Side-chain replacements in a minibinder against a Paenibacillus aldolase

A protein surface rich in charged and polar side chains is already well served by water. A binder has to pay for displacing that water by pairing charges, satisfying hydrogen bonds and covering whatever nonpolar surface is available. Here the surface is a mostly helical site on 2-dehydro-3-deoxyphosphogluconate aldolase/(4S)-4-hydroxy-2-oxoglutarate aldolase from Paenibacillus, and the binder is a 67-residue minibinder.

Target sequence: MKLTEILLESRLVAIVRGISREEAVTAGQGMTNGGIRLMEVTLNTPNAHQIIADWRERHEGQAYIGAGTVLNVSMAKEAVAAGAQFLVSPNVDLSVIEYAVEHGIDIWPGAMTPTEIVAAYEAGARAVKLFPMASLGIPYLREIKAPLDHIPLLATGGATLENIAAYYAAGAAAVGLGSALLPKEALVSGDITQIAARAQAFVEAANR

Starting binder sequence: SLSPKEQLRKAYWKVLIQADEGDDVSGEEERERRRDRRRALERALKLLEENPNDELIQTIAEKLAEN

Modelled complex:
């Protein structure tokens, strides 16, 4: 619940998937330098728990660290033990939501339909991830938001600097960003400055 | 200051940060990593005796005990 307030304020979540631990150090430092406040590592990333713990140590006080692709309660428990402060799932699993709520952990479940969105919100999620936006499209977001304007949506998939304003205009409370933040060449070369500049551009776009 | 549970969490994070699949480290560094893991496990087991149903402590103890 506390980090959902940060989500609504900062309007961005960085999503990191499938990078090495060394690349994650570069990514985390660049994104934090650029003003990203919410960063998640997907649990199918090699060494995800180690990355979470490392980011908790390095970025304490500057950013909040989450775990994505949380598919069951066992995965949720292990992510929290590793330091995750919020959870993101690709689906609505009521047992995972109940675990998070019972332990005071913010969770943003993934959903596509009004029934799923309402079920997640009624179970205690305070924001719901609308995913996959690359396939669903901006018009779908606008239509879904109209009857559900009381439920904050974290629109995830396909956002770029060029199109992110349209996500917010269609009613997204926040946007999930993946590869658009993290050019592969910047990760490989350790170019923290390039990542920070890109992150800053997204932060500025989110605050307009 | 940090509660015993928060101290355990920090000890576990230190163990996680030191762990790397396929990492090559010196013999002295490897011995220190094993000592840190052993100490963290001992702390977790002691706290579990006092808090046998605490899921965070249980999870940490299980992960530290894995070979």
């Amino acid at each position: 619940m506390k980090l959902t307030e940060i989500l609504l304020e900062s309007r961005l979540v960085a999503i990191v998937r499938g990078i090495s631990r060394e690349e994650a150090v570069t990514a985390g430092q660049g994104m934090t330098n650029g003003g990203i406040r919410l960063m998640e590592v997907t649990l199918n990333t090699p060494n995800a728990h180690q990355i979470i713990a490392d980011w908790r140590e390095r970025h304490e006080g500057q950013a909040y660290i989450g775990a994505g692709t949380v598919l069951n309660v066992s995965m949720a428990k292990e992510a929290v033990a590793a330091g995750a402060q919020f959870l993101v799932s690709p689906n609505v699993d009521l047992s995972v939501i109940e675990y998070a709520v019972e332990h005071g952990i913010d969770i943003w479940p993934g959903a596509m339909t009004p029934t799923e969105i309402v079920a997640a919100y009624e179970a205690g999620a305070r924001a719901v991830k609308l995913f996959p936006m690359a396939s669903l499209g901006i018009p779908y977001l606008r239509e879904i938001k109209a009857p559900l304007d009381h439920i904050p949506l974290l629109a995830t998939g396909g956002a770029t600097l060029e199109n992110i304003a349209a996500y917010y205009a269609a009613g997204a409370a926040a946007v999930g960003l993946g590869s658009a933040l993290l050019p592969k060449e910047a990760l490989v070369s350790g170019d923290i400055t390039q990542i920070a500049a890109r992150a800053q551009a997204f932060v500025e776009a989110a605050n307009r | 200051s940090l509660s015993p549970k928060e101290q355990l969490r920090k000890a576990y994070w230190k163990v996680l940060i030191q762990a790397d699949e396929g990492d090559d480290v010196s013999g002295e560094e490897e011995r220190e990593r094993r000592r840190d893991r052993r100490r963290a496990l001992e702390r977790a087991l002691k706290l579990l005796e006092e808090n046998p149903n605490d899921e965070l402590i249980q999870t940490i103890a299980e992960k530290l005990a894995e070979n």

All structures and binding effects described here are computed predictions, not laboratory measurements. Each candidate is made from and compared with the current lead, the best design so far. At first this is the starting design, which has no reliable placement on the target and so no contacts to interpret.

The first candidate combines Y12S in binder helix 1 with I60A in helix 3 and is predicted to bind worse. Both replacements remove nonpolar bulk, but neither design docks clearly enough to show whether that is the cause.

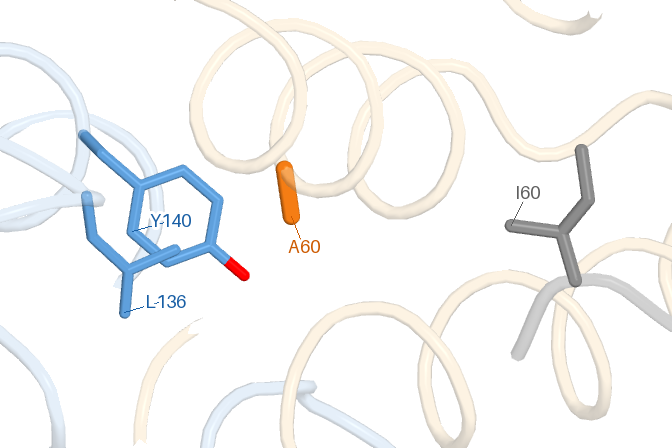
I60A near target Leu136 and Tyr140, with the old binder laid onto the new pose (old side chain gray, new one orange, target residues blue). Here and below, any dashes link polar atoms that lie close in one sampled model; the discussion ignores those that don't recur across predictions.

With I60L and K63R, both in helix 3, predicted binding is also worse. These replacements alter shape while keeping the same chemical character, and the binder's position remains uncertain.

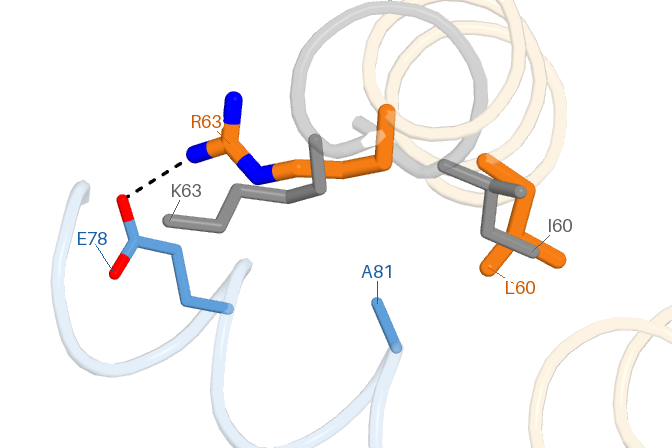
K63R and I60L with target Glu78 and Ala81.

R9K, Y12I and E55Q together are predicted to bind worse. Helix 1 loses an aromatic ring and helix 3 a negative charge, with no dependable contacts to explain the result.

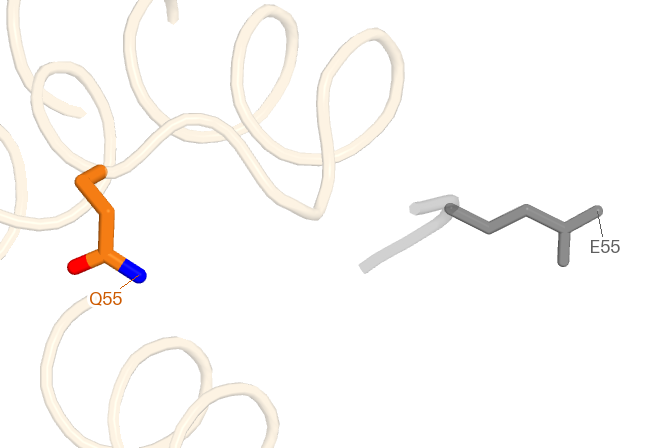
E55Q, with the old binder laid onto the new pose and no target residue close enough to draw.

K63T alone gives a candidate expected to bind worse. The long, positive lysine is thus preferred to a short, neutral threonine in this background, although no partner for it can be identified.

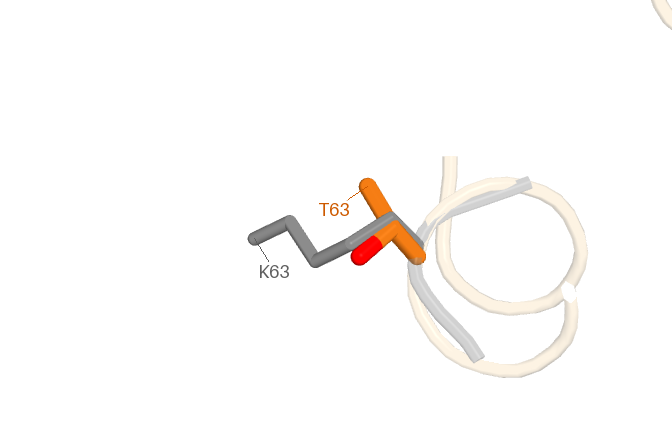
K63T, with the old binder overlaid on the new pose and no target residue nearby.

Pairing W13S with I17E worsens predicted binding. Two large hydrophobic side chains on helix 1 become polar, which may remove surface suited to burial, though there is no settled interface to confirm this.

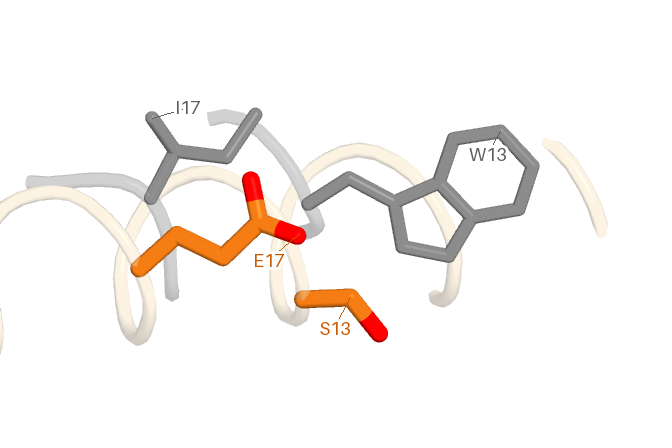
W13S and I17E, with the old binder laid onto the new pose and no target residue in range.

The candidate carrying L16R, E55K and T59I is predicted to bind worse. It is considerably more positive across helices 1 and 3, and still finds no definite place on the target.

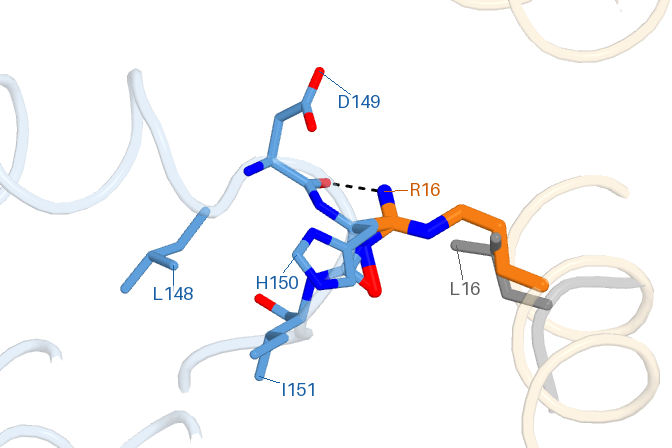
L16R near target Leu148, Asp149, His150 and Ile151, with the old binder overlaid on the new pose.

For Y12L, D20R and E55A, the prediction is again worse binding. Two acids and an aromatic ring are lost at once, and the uncertain structure cannot separate their effects.

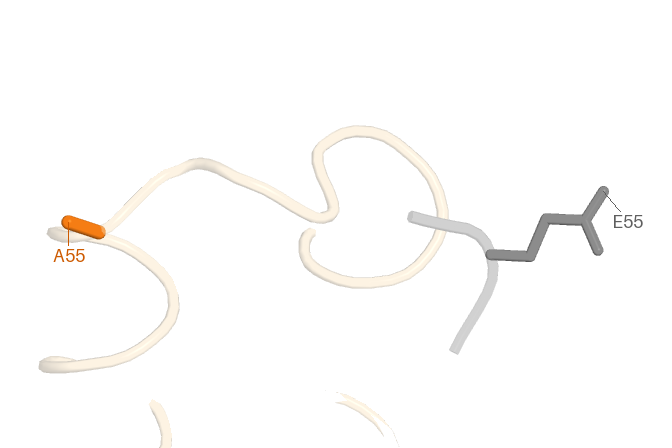
E55A, with the old binder laid onto the new pose and no target residue near enough to show.

L16H with A19L is predicted to bind about as well as the current lead. Helix 1 loses one leucine and gains another without settling on the target, and the starting design stays in place.

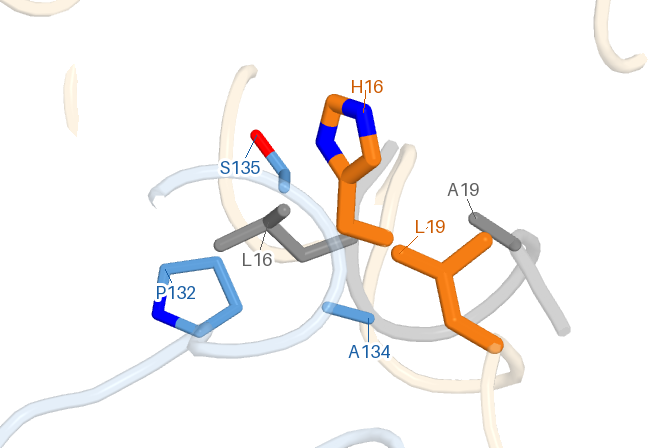
L16H and A19L near target Pro132, Ala134 and Ser135, with the old binder overlaid on the new pose.

Combining K10R, Y12F and L16R in helix 1 leads to worse predicted binding. Docking is still too uncertain to supply a reason, and none of the replacements so far is kept.

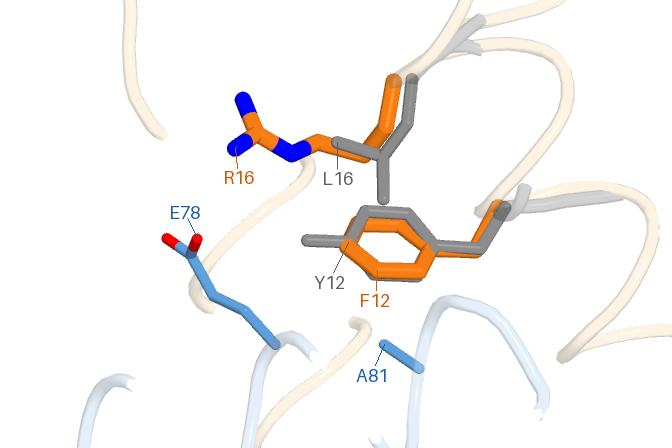
L16R and Y12F near target Glu78 and Ala81, with the old binder laid onto the new pose.

E55D on its own is predicted to bind far better. The binder now has a well-defined position, in which its Asp55 lies against target Lys77, forms a salt bridge with it and hydrogen-bonds to target His103. Aspartate has the same charge as glutamate but is one methylene shorter, so the gain probably comes from geometry: a less flexible side chain may hold the carboxylate where both partners can reach it. This candidate becomes the current lead.

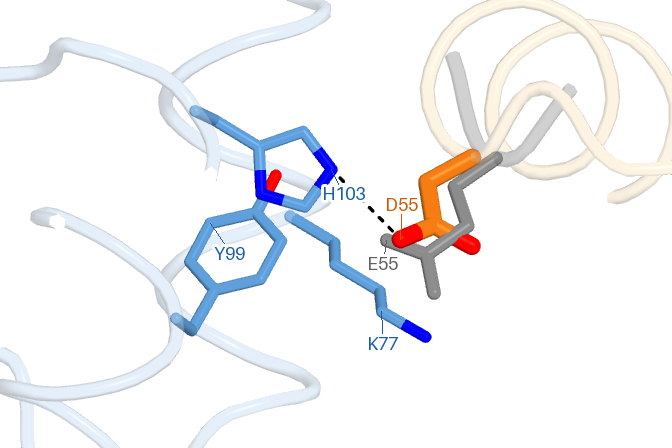
E55D with target Lys77, Tyr99 and His103.

Adding R9Q, I17E and D20G gives a candidate predicted to bind far worse. In the current lead, binder Arg9 hydrogen-bonds to the backbone of target Val80 while sitting near the like-charged Arg56. Binder Ile17 rests against target Ala53, Asp54 and Glu57, and binder Asp20 forms a salt bridge with target Arg21. The candidate loses its defined position altogether. Glutamate at 17 would plausibly be repelled by the two target acids, and glycine at 20 removes the salt bridge and may loosen the helix, but no single replacement can be blamed.

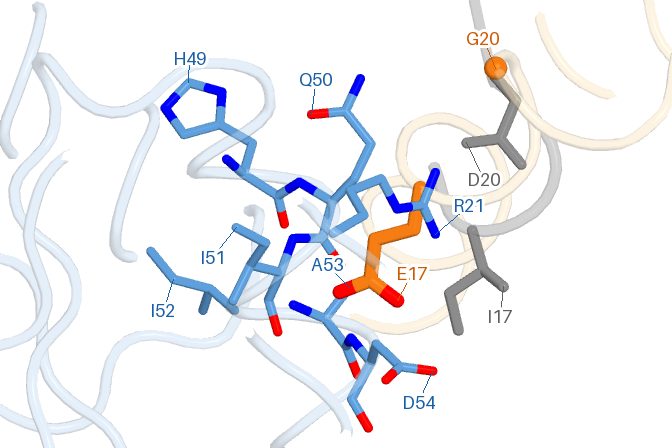
I17E and D20G laid onto the earlier design's pose, near target residues including Arg21, Ala53 and Asp54.

With Y12F alone, predicted binding is far worse. Binder Tyr12 lies against target Ala81 in the current lead, whereas the phenylalanine version cannot be placed reliably. Only a hydroxyl group differs, and the contact with alanine does not explain why it matters so much. Even a conservative replacement deserves its own test.

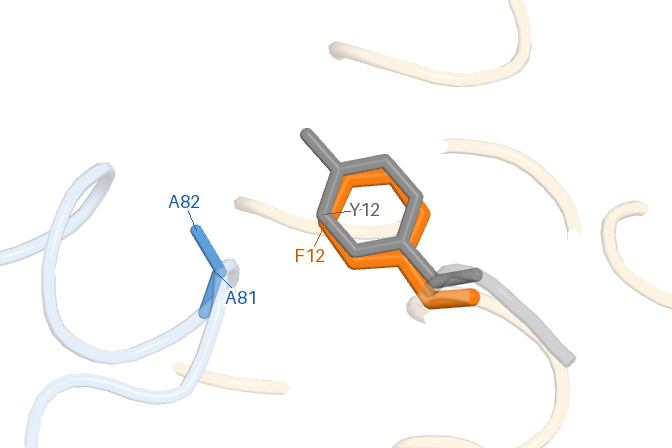
Y12F with target Ala81 and Ala82.

Y12W, T59L and I60L together are expected to bind far worse. Before the change, binder Thr59 fits against target Lys77, Glu78 and Ala81, an alanine that binder Tyr12 also covers and Ile60 just grazes. Afterward no dependable arrangement remains. Larger side chains at 12 and 59 might crowd this close approach, although losing tyrosine could be enough, given the result with phenylalanine.

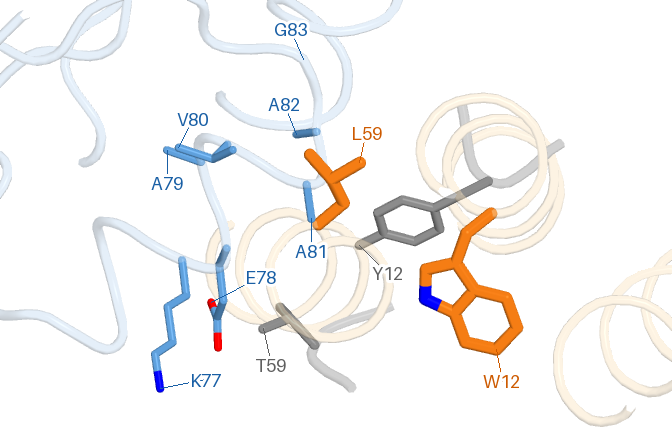
T59L and Y12W laid onto the earlier design's pose, beside target Lys77 through Gly83.

The pair L16K and I17T is predicted to bind far worse. In the current lead, binder Leu16 covers target Ala53 and Ala82, and the neighboring Ile17 shares Ala53. With lysine and threonine there, the binder no longer docks clearly. Alanine methyl groups offer a buried charge or hydroxyl nothing in return for lost water, which likely accounts for the decline.

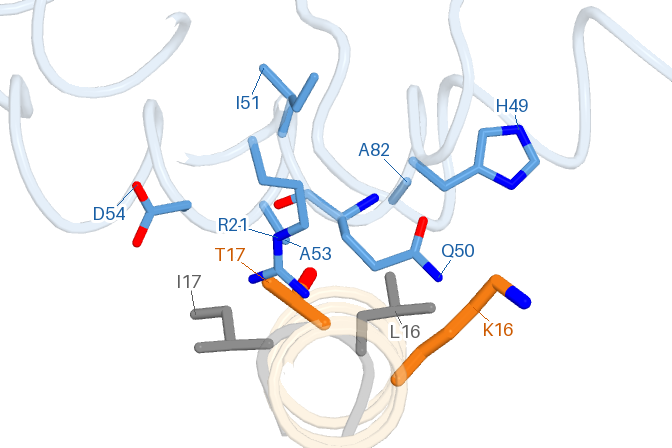
I17T and L16K laid onto the earlier design's pose, near target residues including Ala53, Asp54 and Ala82.

A candidate with K10R, I17V and D20L is predicted to bind better. Binder position 20 gives up its salt bridge with target Arg21, but the leucine nestles against Arg21, Asn47, Gln50, Ile51 and Asp54 of the target. The binder's backbone hydrogen bond to Arg21 moves from position 17 to position 20. The smaller Val17 keeps target Ala53 and Asp54 but loses Glu57, and binder Arg10, like the lysine before it, has no consistent partner.

Leucine is a plausible source of the gain, since even polar side chains have carbon stems that it can cover, but its effect is not isolated. All three replacements pass into the current lead.

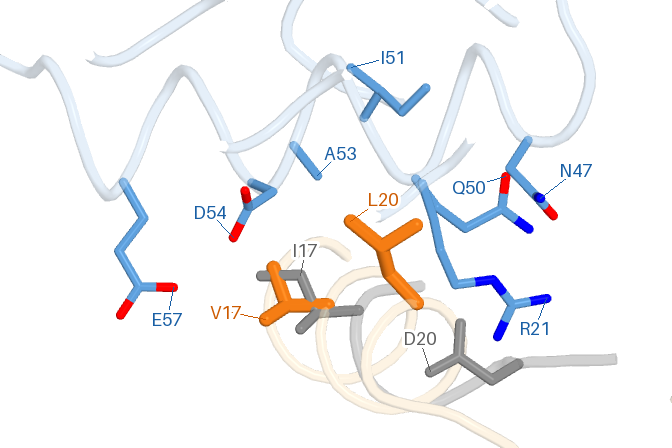
I17V and D20L with target Arg21, Asn47, Gln50, Ile51, Ala53, Asp54 and Glu57.

R9Q with V17I yields better predicted binding again. Binder Arg9 only brushes target Ala81 in the current lead, whereas Gln9 hydrogen-bonds to the target backbone at Val80 and Ala81. The restored Ile17 reaches target Glu57 as well as Ala53 and Asp54. Binder Arg10, though unchanged, gains salt bridges with target Glu57 and Glu60. Either replacement or both may be responsible, and both are carried forward. R9Q also appears above alongside I17E and D20G, a reminder that a poor combination does not rule out each of its members.

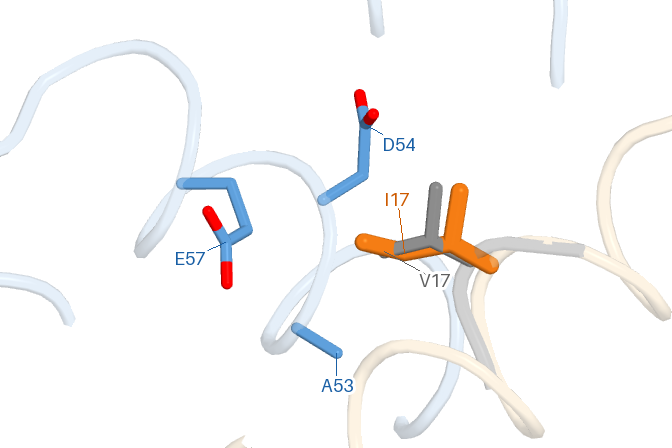
V17I with target Ala53, Asp54 and Glu57.

Introducing I17Y, A19H and L20D makes predicted binding worse. Binder Tyr17 keeps target Asp54 but loses Ala53 and Glu57. Both Tyr17 and His19 make backbone hydrogen bonds to target Arg21, where binder Ala19 only skims Arg21 and Gln50. Binder Asp20 recovers its salt bridge with Arg21 at the cost of leucine's broad contact. Elsewhere, binder Leu16 parts from target Gln50, and binder Thr59 from target Glu78. The new polar bonds apparently fail to repay the lost packing, and the current lead is unchanged.

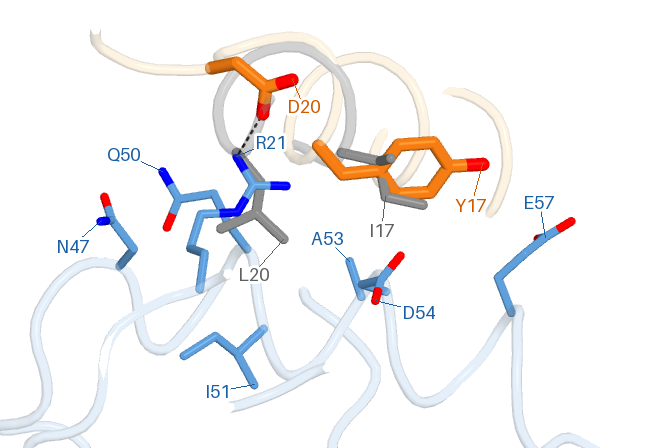
L20D and I17Y with target residues including Arg21, Gln50, Ala53, Asp54 and Glu57.

The best design overall carries R9Q, K10R, D20L and E55D. It has a confidently modelled interface and is predicted to bind far better than the start.

Final binder sequence: SLSPKEQLQRAYWKVLIQALEGDDVSGEEERERRRDRRRALERALKLLEENPNDDLIQTIAEKLAEN

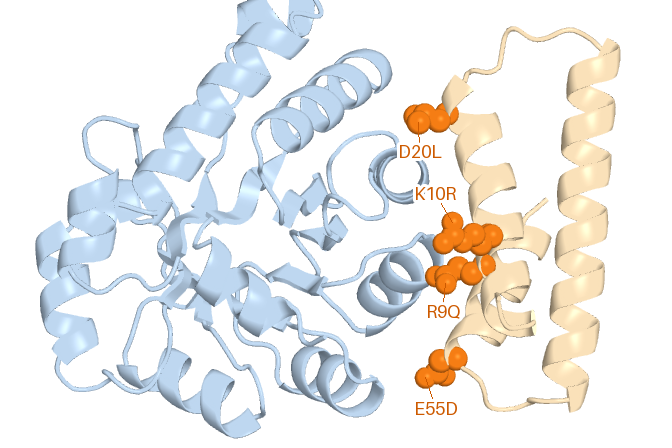
The final complex, with the target pale blue, the binder pale orange and side chains that differ from the start as orange spheres.

The predictions favor a binder that covers the target's Ala53, Ala81 and Ala82 with aromatic and aliphatic side chains from helix 1. Binder Tyr12 lies over Ala81, while Trp13 spans target Ala53, Arg56, Glu57, Ala82 and Gly83 and hydrogen-bonds to the backbone of Ala81 and Ala82. Binder Leu16, Ile17 and Leu20 extend this cover toward target Gln50, Ile51 and Arg21.

Around that center, the predictions favor well-placed polar groups. The clearest case is a short acid at binder position 55, facing target Lys77 and His103. Glutamine at 9 for the target backbone and arginine at 10 for target Glu57 and Glu60 have support only in combinations, and that arginine also sits near the positive target Arg56. On helix 3, Leu56 and the compact Thr59 meet target Ala81, and Lys63 pairs with target Glu78.

The same predictions argue against lengthening binder Asp55 to glutamate or replacing Tyr12, even with phenylalanine. Less certainly, because the replacements come in groups, they disfavor polar or charged side chains at 13, 16 and 17, extra bulk at 17 or 59, and trading the broad contact of Leu20 for a salt bridge.